The target is a nicotinamide-nucleotide amidohydrolase family protein from Kangiella.

Target sequence: MVVTAESCTGGMISAACTNLAGSSQWFDRAFITYSNNAKHEMLGVPMELIEAAGAVSMDVVKSMAKGAYNRAGKGKRIAIAVSGIAGPDGGSEDKPVGTVWFGYAHALGAGAHKLVFAGNRVQVRQQTVEKALELIDSLIEDFA

Starting minibinder sequence: SPNYTEAEPAAQSNELAAIINGLMEEVARENGYDELTNDVVDEVLFDPKFIRRADRAMAAFPNPQIARIYRTILRRMRKFAAIARAQ

The predicted pose of the binder on its target:
């Protein structure tokens, strides 16, 4: 079963996952944690971690994925988290607009990786959806 | 860089999903089912008629990024269904 934790995508990943008939057989739930308080309250991401590393960071997105995994029951499952800067504002020199961290968690561990997407807010969010689905599909092949 | 189309991505996603869901219903009906239950979906996902029609619809879809998303979703659904049938 697949679980998502979305920030910058606002539910777009889960919407794509649930658009086809039969989705309930492989998709379980989504956590839409747009604010830092929501990341803490819904997923257990420590506020001090968000304050130290920023919401768009390796440590926070991995914590989001672990939090989602731990809150999705006890069956076979993978959790995918995204946290990014879709723009047009919010970028910095070390985290430019288009920066998106992807986190994952499953029974054997957790990890994260970063991409920096080109384009406007719509394009960054849509590329994030595409890459999240690619990651989901890749992890099932390795895990299942 | 990705090919950008002028249409809203959410509307395009809903449009292609509706086409693919319609193809599932069509093939299910041709196979004698009157309801698209989870078990029927699993059967239809591997039906050659559905595979050909869905591949054509995605190949013809104007936004290639949206088409790639639904190719990935269908591949994921087929992998899950294949694991379930093996058990």
């Amino acid at each position: 079963m697949v679980v998502t934790a979305e920030s910058c995508t606002g539910g777009m990943i889960s919407a794509a996952c649930t658009n086809l008939a039969g989705s309930s057989q492989w998709f379980d739930r989504a956590f839409i944690t747009y604010s830092n308080n929501a990341k803490h309250e819904m997923l257990g991401v420590p506020m001090e971690l968000i304050e130290a590393a920023g919401a768009v960071s390796m440590d926070v997105v991995k914590s989001m994925a672990k939090g989602a995994y731990n809150r999705a029951g006890k069956g076979k499952r993978i959790a995918i988290a995204v946290s990014g800067i879709a723009g047009p504002d919010g970028g910095s020199e070390d985290k430019p607009v288009g920066t998106v961290w992807f986190g994952y968690a499953h029974a054997l561990g957790a990890g994260a990786h970063k991409l920096v997407f080109a384009g406007n807010r719509v394009q960054v969010r849509q590329q994030t959806v595409e890459k999240a689905l690619e990651l989901i599909d890749s992890l099932i092949e390795d895990f299942a | 860089s990705p090919n950008y189309t002028e249409a809203e991505p959410a509307a395009q996603s809903n449009e292609l999903a509706a086409i693919i869901n319609g193809l599932m219903e069509e093939v299910a009906r041709e196979n004698g089912y009157d309801e698209l239950t989870n078990d029927v979906v699993d059967e239809v996902l591997f039906d050659p008629k559905f595979i050909r029609r869905a591949d054509r619809a995605m190949a013809a879809f104007p936004n290639p990024q949206i088409a790639r998303i639904y190719r990935t979703i269908l591949r994921r659904m087929r992998k899950f269904a294949a694991i379930a049938r093996a058990q």

All structures and outcomes described here are computed rather than measured, and real binding may differ.

## Candidate 1

The binder receives Asn14→Asp and Tyr70→Phe. Both original residues hydrogen-bond to target Asn19, and Tyr70 also lies against target Leu20. Relative to the starting design, the pair is predicted to make a far poorer binder, so the start remains the current lead. Phe70 keeps the packing, but both hydrogen bonds vanish, as does one from binder Ser13. Stripping Asn19 of these partners probably explains the loss, though neither mutation is tested alone.

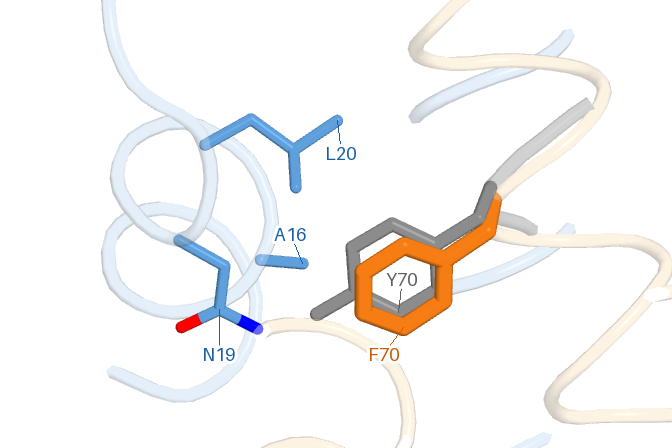
Tyr70→Phe, with the old side chain in gray, the new one in orange, and target Ala16, Asn19 and Leu20 in blue. Throughout, dashed lines are the polar contacts of just the one model drawn; the text follows the consensus of the predictions, so the two can differ.

## Candidate 2

Arg76→Pro replaces a residue in binder helix 4 that rests against target Trp26 and Ile140. The predicted verdict is a gain, and this candidate becomes the current lead. Pro76 touches target Asp137 and Ile140, while binder Lys79 adds a hydrogen bond to the backbone of Asp137. Proline usually strains a helix, so the gain suggests that this largely hydrophobic patch prefers a nonpolar residue to a long, charged one.

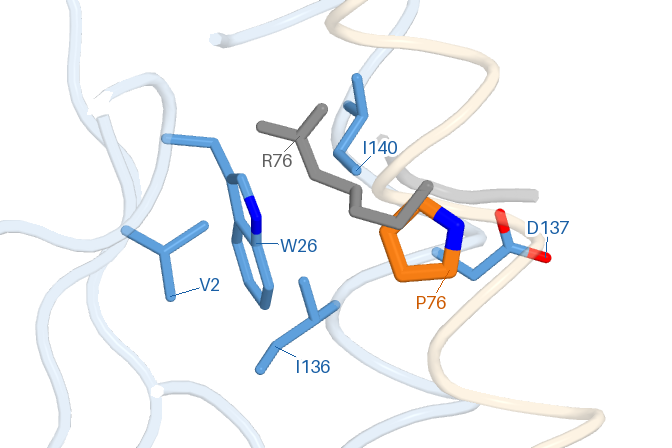
Arg76→Pro beside target Trp26, Ile136, Asp137 and Ile140.

## Candidate 3

Asp42→Ser is paired with Ile83→Leu. Binder Asp42 hydrogen-bonds to target Gln25, whereas Ile83 only grazes target Ile140 and Ala144. The model indicates essentially unaltered binding, and neither mutation is kept. Ser42 preserves the hydrogen bond, and Leu83 meets target Glu141. Position 42 apparently does not need a negative charge to hold its partner.

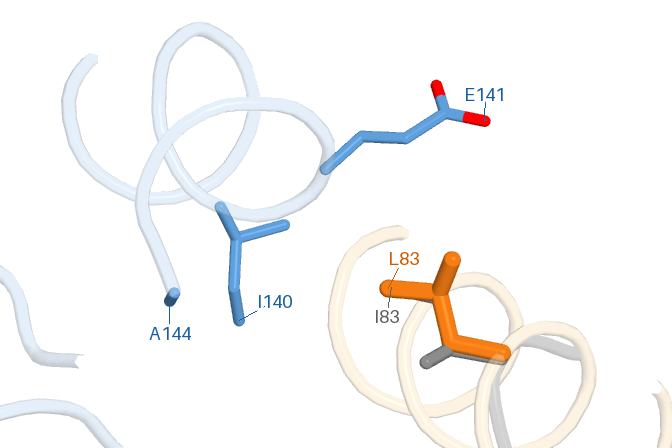
Ile83→Leu near target Ile140, Glu141 and Ala144.

## Candidate 4

Arg68→Lys and Ile73→Asn both fall in binder helix 4. Arg68 forms a salt bridge with target Glu130, and Ile73 sits among target Ala16, Leu20 and Leu133. Their expected effect is to leave binding about as it is, and the current lead stands.

Lys68 still touches Glu130 but loses the salt bridge, and binder Thr72 replaces Gln65 as that glutamate's hydrogen-bond partner. Asn73 stays against both leucines and hydrogen-bonds to the backbone of target Ala16, which may offset the cost of placing an amide in nonpolar surroundings.

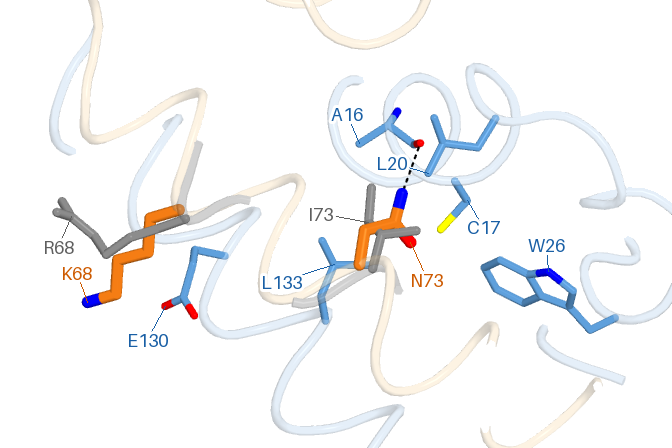
Ile73→Asn and Arg68→Lys with target Ala16, Leu20, Glu130 and Leu133.

## Candidate 5

The mutations are Val41→Ala and Ile83→Thr. Val41, in binder helix 2, covers target Ala21 and Gly22, while Ile83 lies at the fringe near target Ile140 and Ala144. In the prediction, this mutant looks like a step backward, and it is set aside. Neither new residue holds a steady contact with the target. Alanine is probably too short to reach the target loop, although a contribution from Thr83 cannot be excluded.

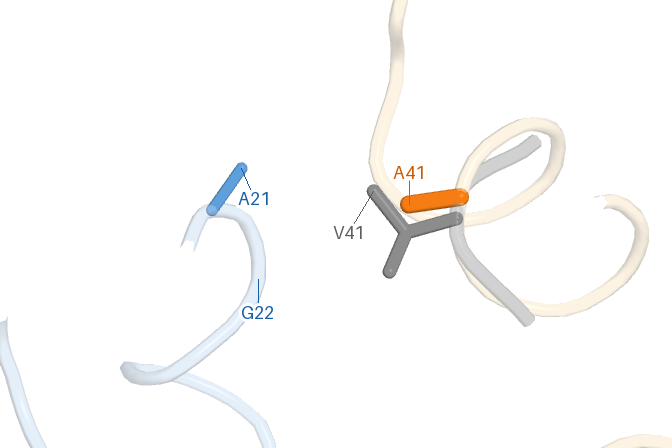
Val41→Ala opposite target Ala21 and Gly22.

## Candidate 6

Ala17→Leu changes a small residue of binder helix 1 that touches target Asn19, and Arg68→Gln changes the salt-bridge partner of target Glu130. With both, the modelled complex appears far less stable than that of the current lead, and they are dropped.

Leu17 contacts target Asn19 and Leu20, and Gln68 touches Glu130 without a salt bridge. Binder Asn14, Asn38 and Gln65 all lose hydrogen bonds to the target. Since candidate 4 tolerates losing the same salt bridge, crowding by leucine is a plausible but unproven cause.

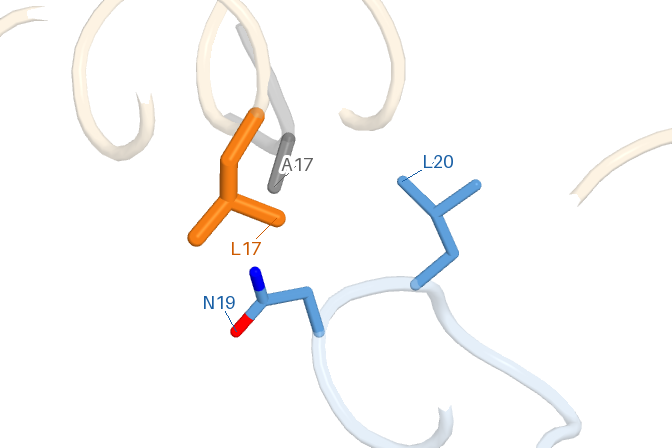
Ala17→Leu next to target Asn19 and Leu20.

## Candidate 7

Asn21→Thr accompanies Lys79→Ile. Binder Asn21 hydrogen-bonds to the backbone of target Asn19 and Ala21, and Lys79 makes a salt bridge and a hydrogen bond with target Asp137. The pair is predicted to give a poorer binder than the current lead and is not retained. Thr21 merely brushes target Leu20, and Ile79 scarcely reaches target Ile140 and Glu141. Both positions give up specific polar interactions, and either loss could account for the result.

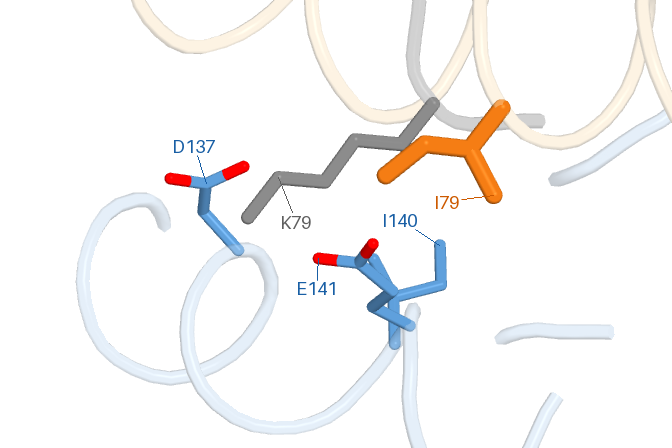
Lys79→Ile with target Asp137, Ile140 and Glu141.

## Candidate 8

Val41→Ile and Asp42→Ser alter neighbors in binder helix 2, the first touching target Ala21 and Gly22, the second hydrogen-bonding to target Gln25. The computed verdict is neutral, so the current lead is unchanged. Ile41 still contacts Ala21, and Ser42 still bonds to Gln25. Each replacement seems to do much the same job as its predecessor.

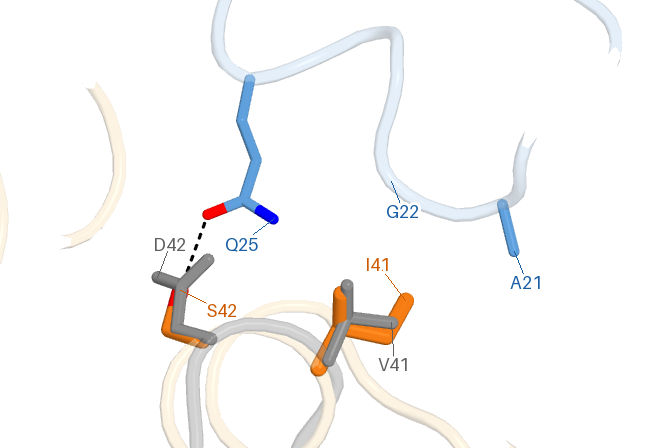
Val41→Ile and Asp42→Ser facing target Ala21, Gly22 and Gln25.

## Candidate 9

Glu6→Asp shortens a side chain in binder helix 1 that has no persistent contact with the target. The model reports about the same binding, and the mutation is not adopted. Asp6 likewise finds no lasting partner, which is consistent with a conservative change outside the contact surface of this lead.

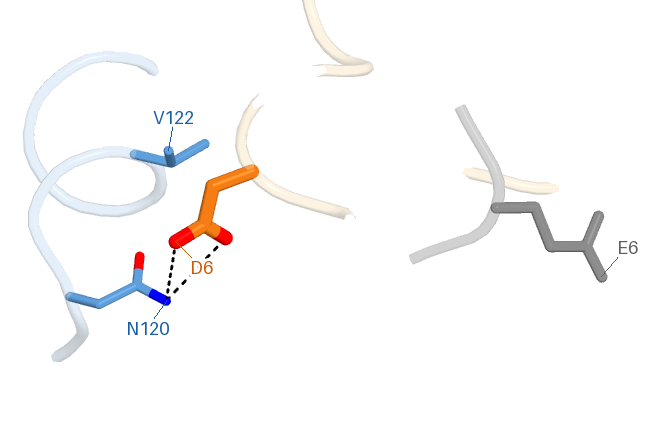
Glu6→Asp near target Asn120 and Val122, with the old binder superimposed on the new pose.

## Candidate 10

Pro9→Leu is combined with Asp42→Asn. Pro9, in binder helix 1, leans on target Val122, and Asp42 bonds to target Gln25. Their expected effect is to strengthen binding, and both join Pro76 in the current lead.

Leu9 now lies against target Gln126, and Asn42 keeps the hydrogen bond. Binder Asn3 gains a hydrogen bond to target Gln123 and binder Glu6 reaches Val122, although binder Asn14 loses its bond to target Asn19. A better-seated amino terminus may explain the gain, but the two mutations cannot be credited separately.

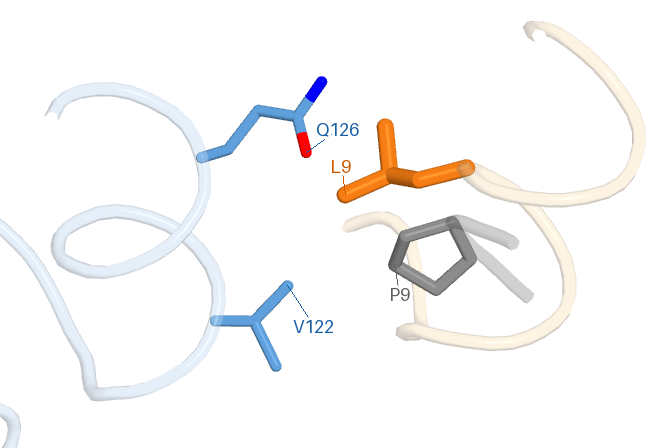
Pro9→Leu beside target Val122 and Gln126.

## Candidate 11

Thr5→Trp and Asn42→Tyr introduce aromatic rings. Binder Thr5 only skims target Val122, while Asn42 hydrogen-bonds to target Gln25. As modelled, the mutant looks like a large step backward and is discarded. Trp5 makes little contact despite its size, and Tyr42 touches Gln25 without bonding to it. Hydrogen bonds from binder Asn3 and Ser13 also disappear, suggesting that one or both rings disturb the polar contacts.

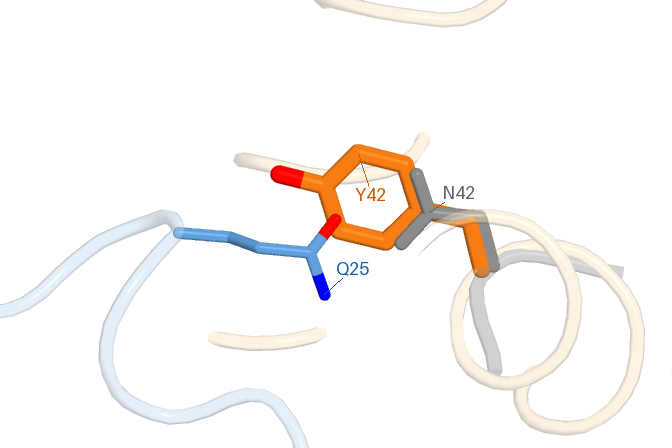
Asn42→Tyr next to target Gln25.

## Candidate 12

The binder receives Asn38→Asp and Arg85→Gln. Asn38 rests against target Gln25 and hydrogen-bonds to it through the binder's main chain, whereas Arg85 has no regular target contact. The predicted complex appears about as stable as that of the current lead, which stays in place. Contacts are unchanged, probably because a main-chain hydrogen bond can survive the exchange of similarly shaped side chains.

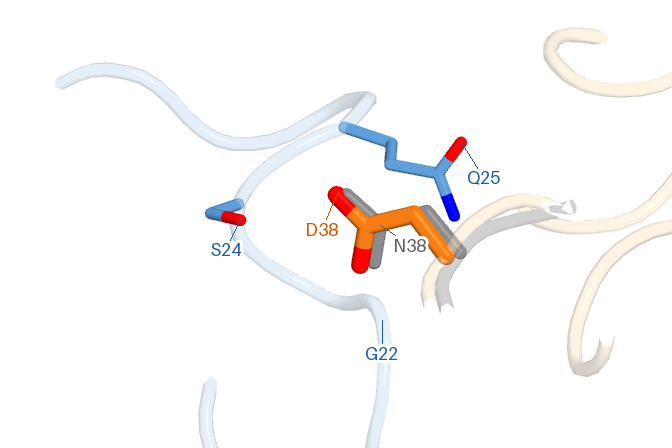
Asn38→Asp with target Gly22, Ser24 and Gln25.

## Candidate 13

Leu9→Ile exchanges the binder residue lying against target Gln126 for its isomer. The mutation is predicted to make an equivalent binder, so Leu9 stays. Ile9 touches the same glutamine, and binder Lys79 gains a salt bridge to target Glu141 without evident benefit. Either branching pattern seems to suit position 9.

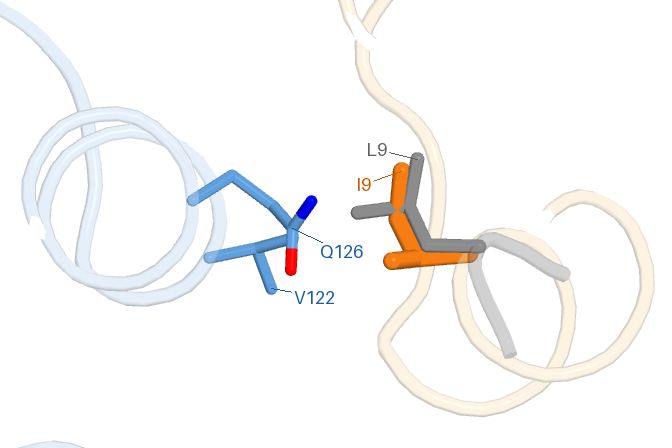
Leu9→Ile near target Val122 and Gln126.

## Candidate 14

Ser13→Thr is paired with Ile69→Tyr. Binder Ser13 hydrogen-bonds to target Asn19, and Ile69 contacts target Glu130 and Leu133. The computed verdict is a loss, and neither is kept. Tyr69 retains those contacts, reaches target Val129 and adds hydrogen bonds to target Gln126, but Thr13 loses the bond to Asn19. That loss may outweigh the additions, or the larger ring may fit poorly. More contacts alone do not ensure a better design.

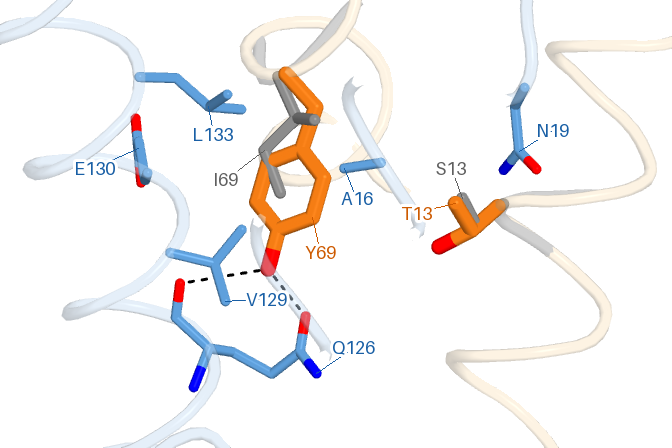
Ile69→Tyr and Ser13→Thr with target Asn19, Gln126, Val129, Glu130 and Leu133.

## Candidate 15

Val41→Ile now comes with Lys49→Arg. Binder Val41 touches target Ala21, while Lys49, in helix 3, makes no consistent contact. The model indicates essentially unaltered binding, and the current lead is retained. Ile41 keeps the Ala21 contact, and Arg49 remains unengaged. As in candidate 8, the extra carbon at position 41 appears to be tolerated but adds little.

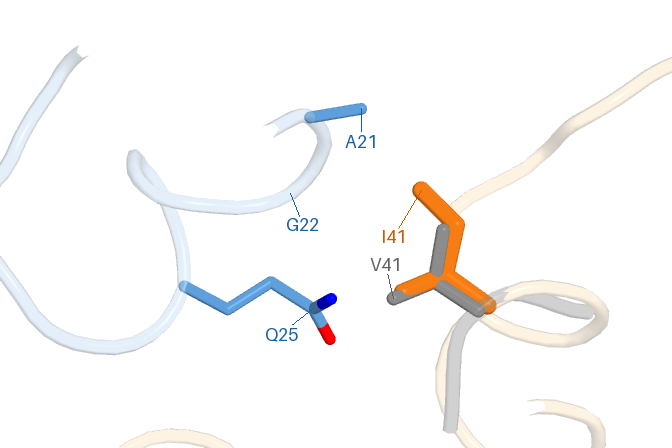
Val41→Ile opposite target Ala21, Gly22 and Gln25.

## Candidate 16

Ile73→Ser changes a binder residue that, in this lead, rests on target Ala16 and Leu133. Its expected effect is to weaken binding, so Ile73 stays. Ser73 makes only glancing contact with target Ala16, Leu20 and Leu133. Because the larger asparagine is tolerated in candidate 4, the likely problem is unfilled space more than polarity itself.

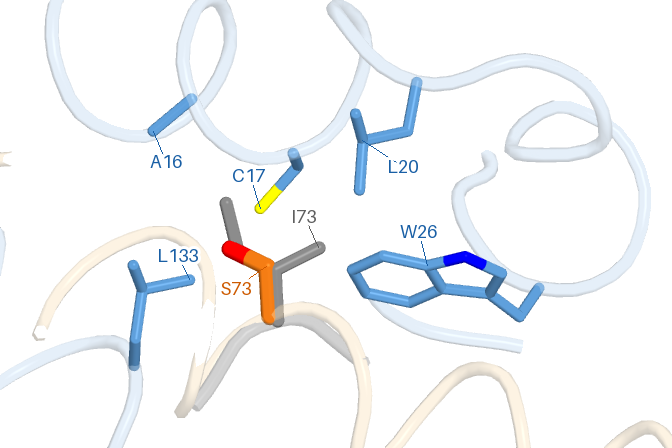
Ile73→Ser among target Ala16, Leu20, Trp26 and Leu133.

## Candidate 17

Glu6→Asp is combined with Pro76→Ile. In the current lead, binder Glu6 touches target Val122 and forms a salt bridge with target Arg125, while Pro76 contacts target Trp26, Asp137 and Ile140. In the prediction, this mutant looks like an improvement, and it becomes the current lead.

Asp6 keeps both interactions. Ile76 keeps the proline's contacts and extends to target Leu133 and Ile136. Fuller hydrophobic packing and a residue better suited to a helix are the likely reasons. Glu6→Asp alone is neutral in candidate 9, which supports this reading, although position 6 is not engaged in that background.

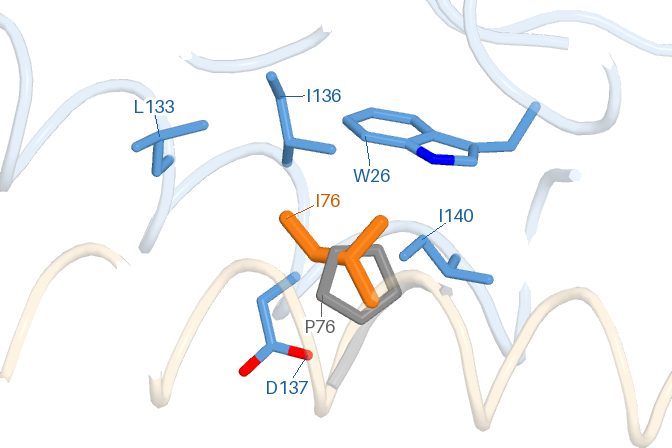
Pro76→Ile with target Trp26, Leu133, Ile136, Asp137 and Ile140.

## The resulting design

The best design overall carries Glu6→Asp, Pro9→Leu, Asp42→Asn and Arg76→Ile, the last reached by way of proline. It is predicted to bind far better than the starting design, and its interface is modelled with confidence.

Final sequence: SPNYTDAELAAQSNELAAIINGLMEEVARENGYDELTNDVVNEVLFDPKFIRRADRAMAAFPNPQIARIYRTILRIMRKFAAIARAQ

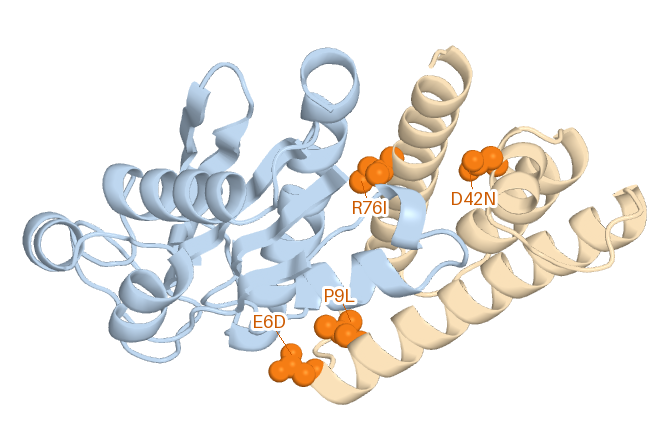
The whole final complex, with the target in pale blue, the binder in pale orange, and side chains that differ from the start as orange spheres.

The predictions favor a nonpolar face on binder helix 4, where Ile73, Ile76, Met77 and Phe80 together cover target Leu20, Trp26, Leu133, Ile136 and Ile140. Position 76 does best with a substantial hydrophobic side chain, and position 73 needs enough bulk to fill its site. Alongside, binder Arg68 pairs with target Glu130, and binder Arg75 and Lys79 with target Asp137.

They also favor keeping binder Ser13, Asn21 and Tyr70 as hydrogen-bond partners of target Asn19, with a small residue at binder position 17. Elsewhere on the binder, leucine or isoleucine suits position 9, valine or isoleucine position 41, and a compact polar residue that bonds to target Gln25 position 42.

The changes to avoid are shrinking positions 41 or 73, adding bulk at 17, 42 or 69, and removing polar partners of target Asn19 or Asp137. Except at position 73, these cautions rest on paired mutations and are correspondingly less certain.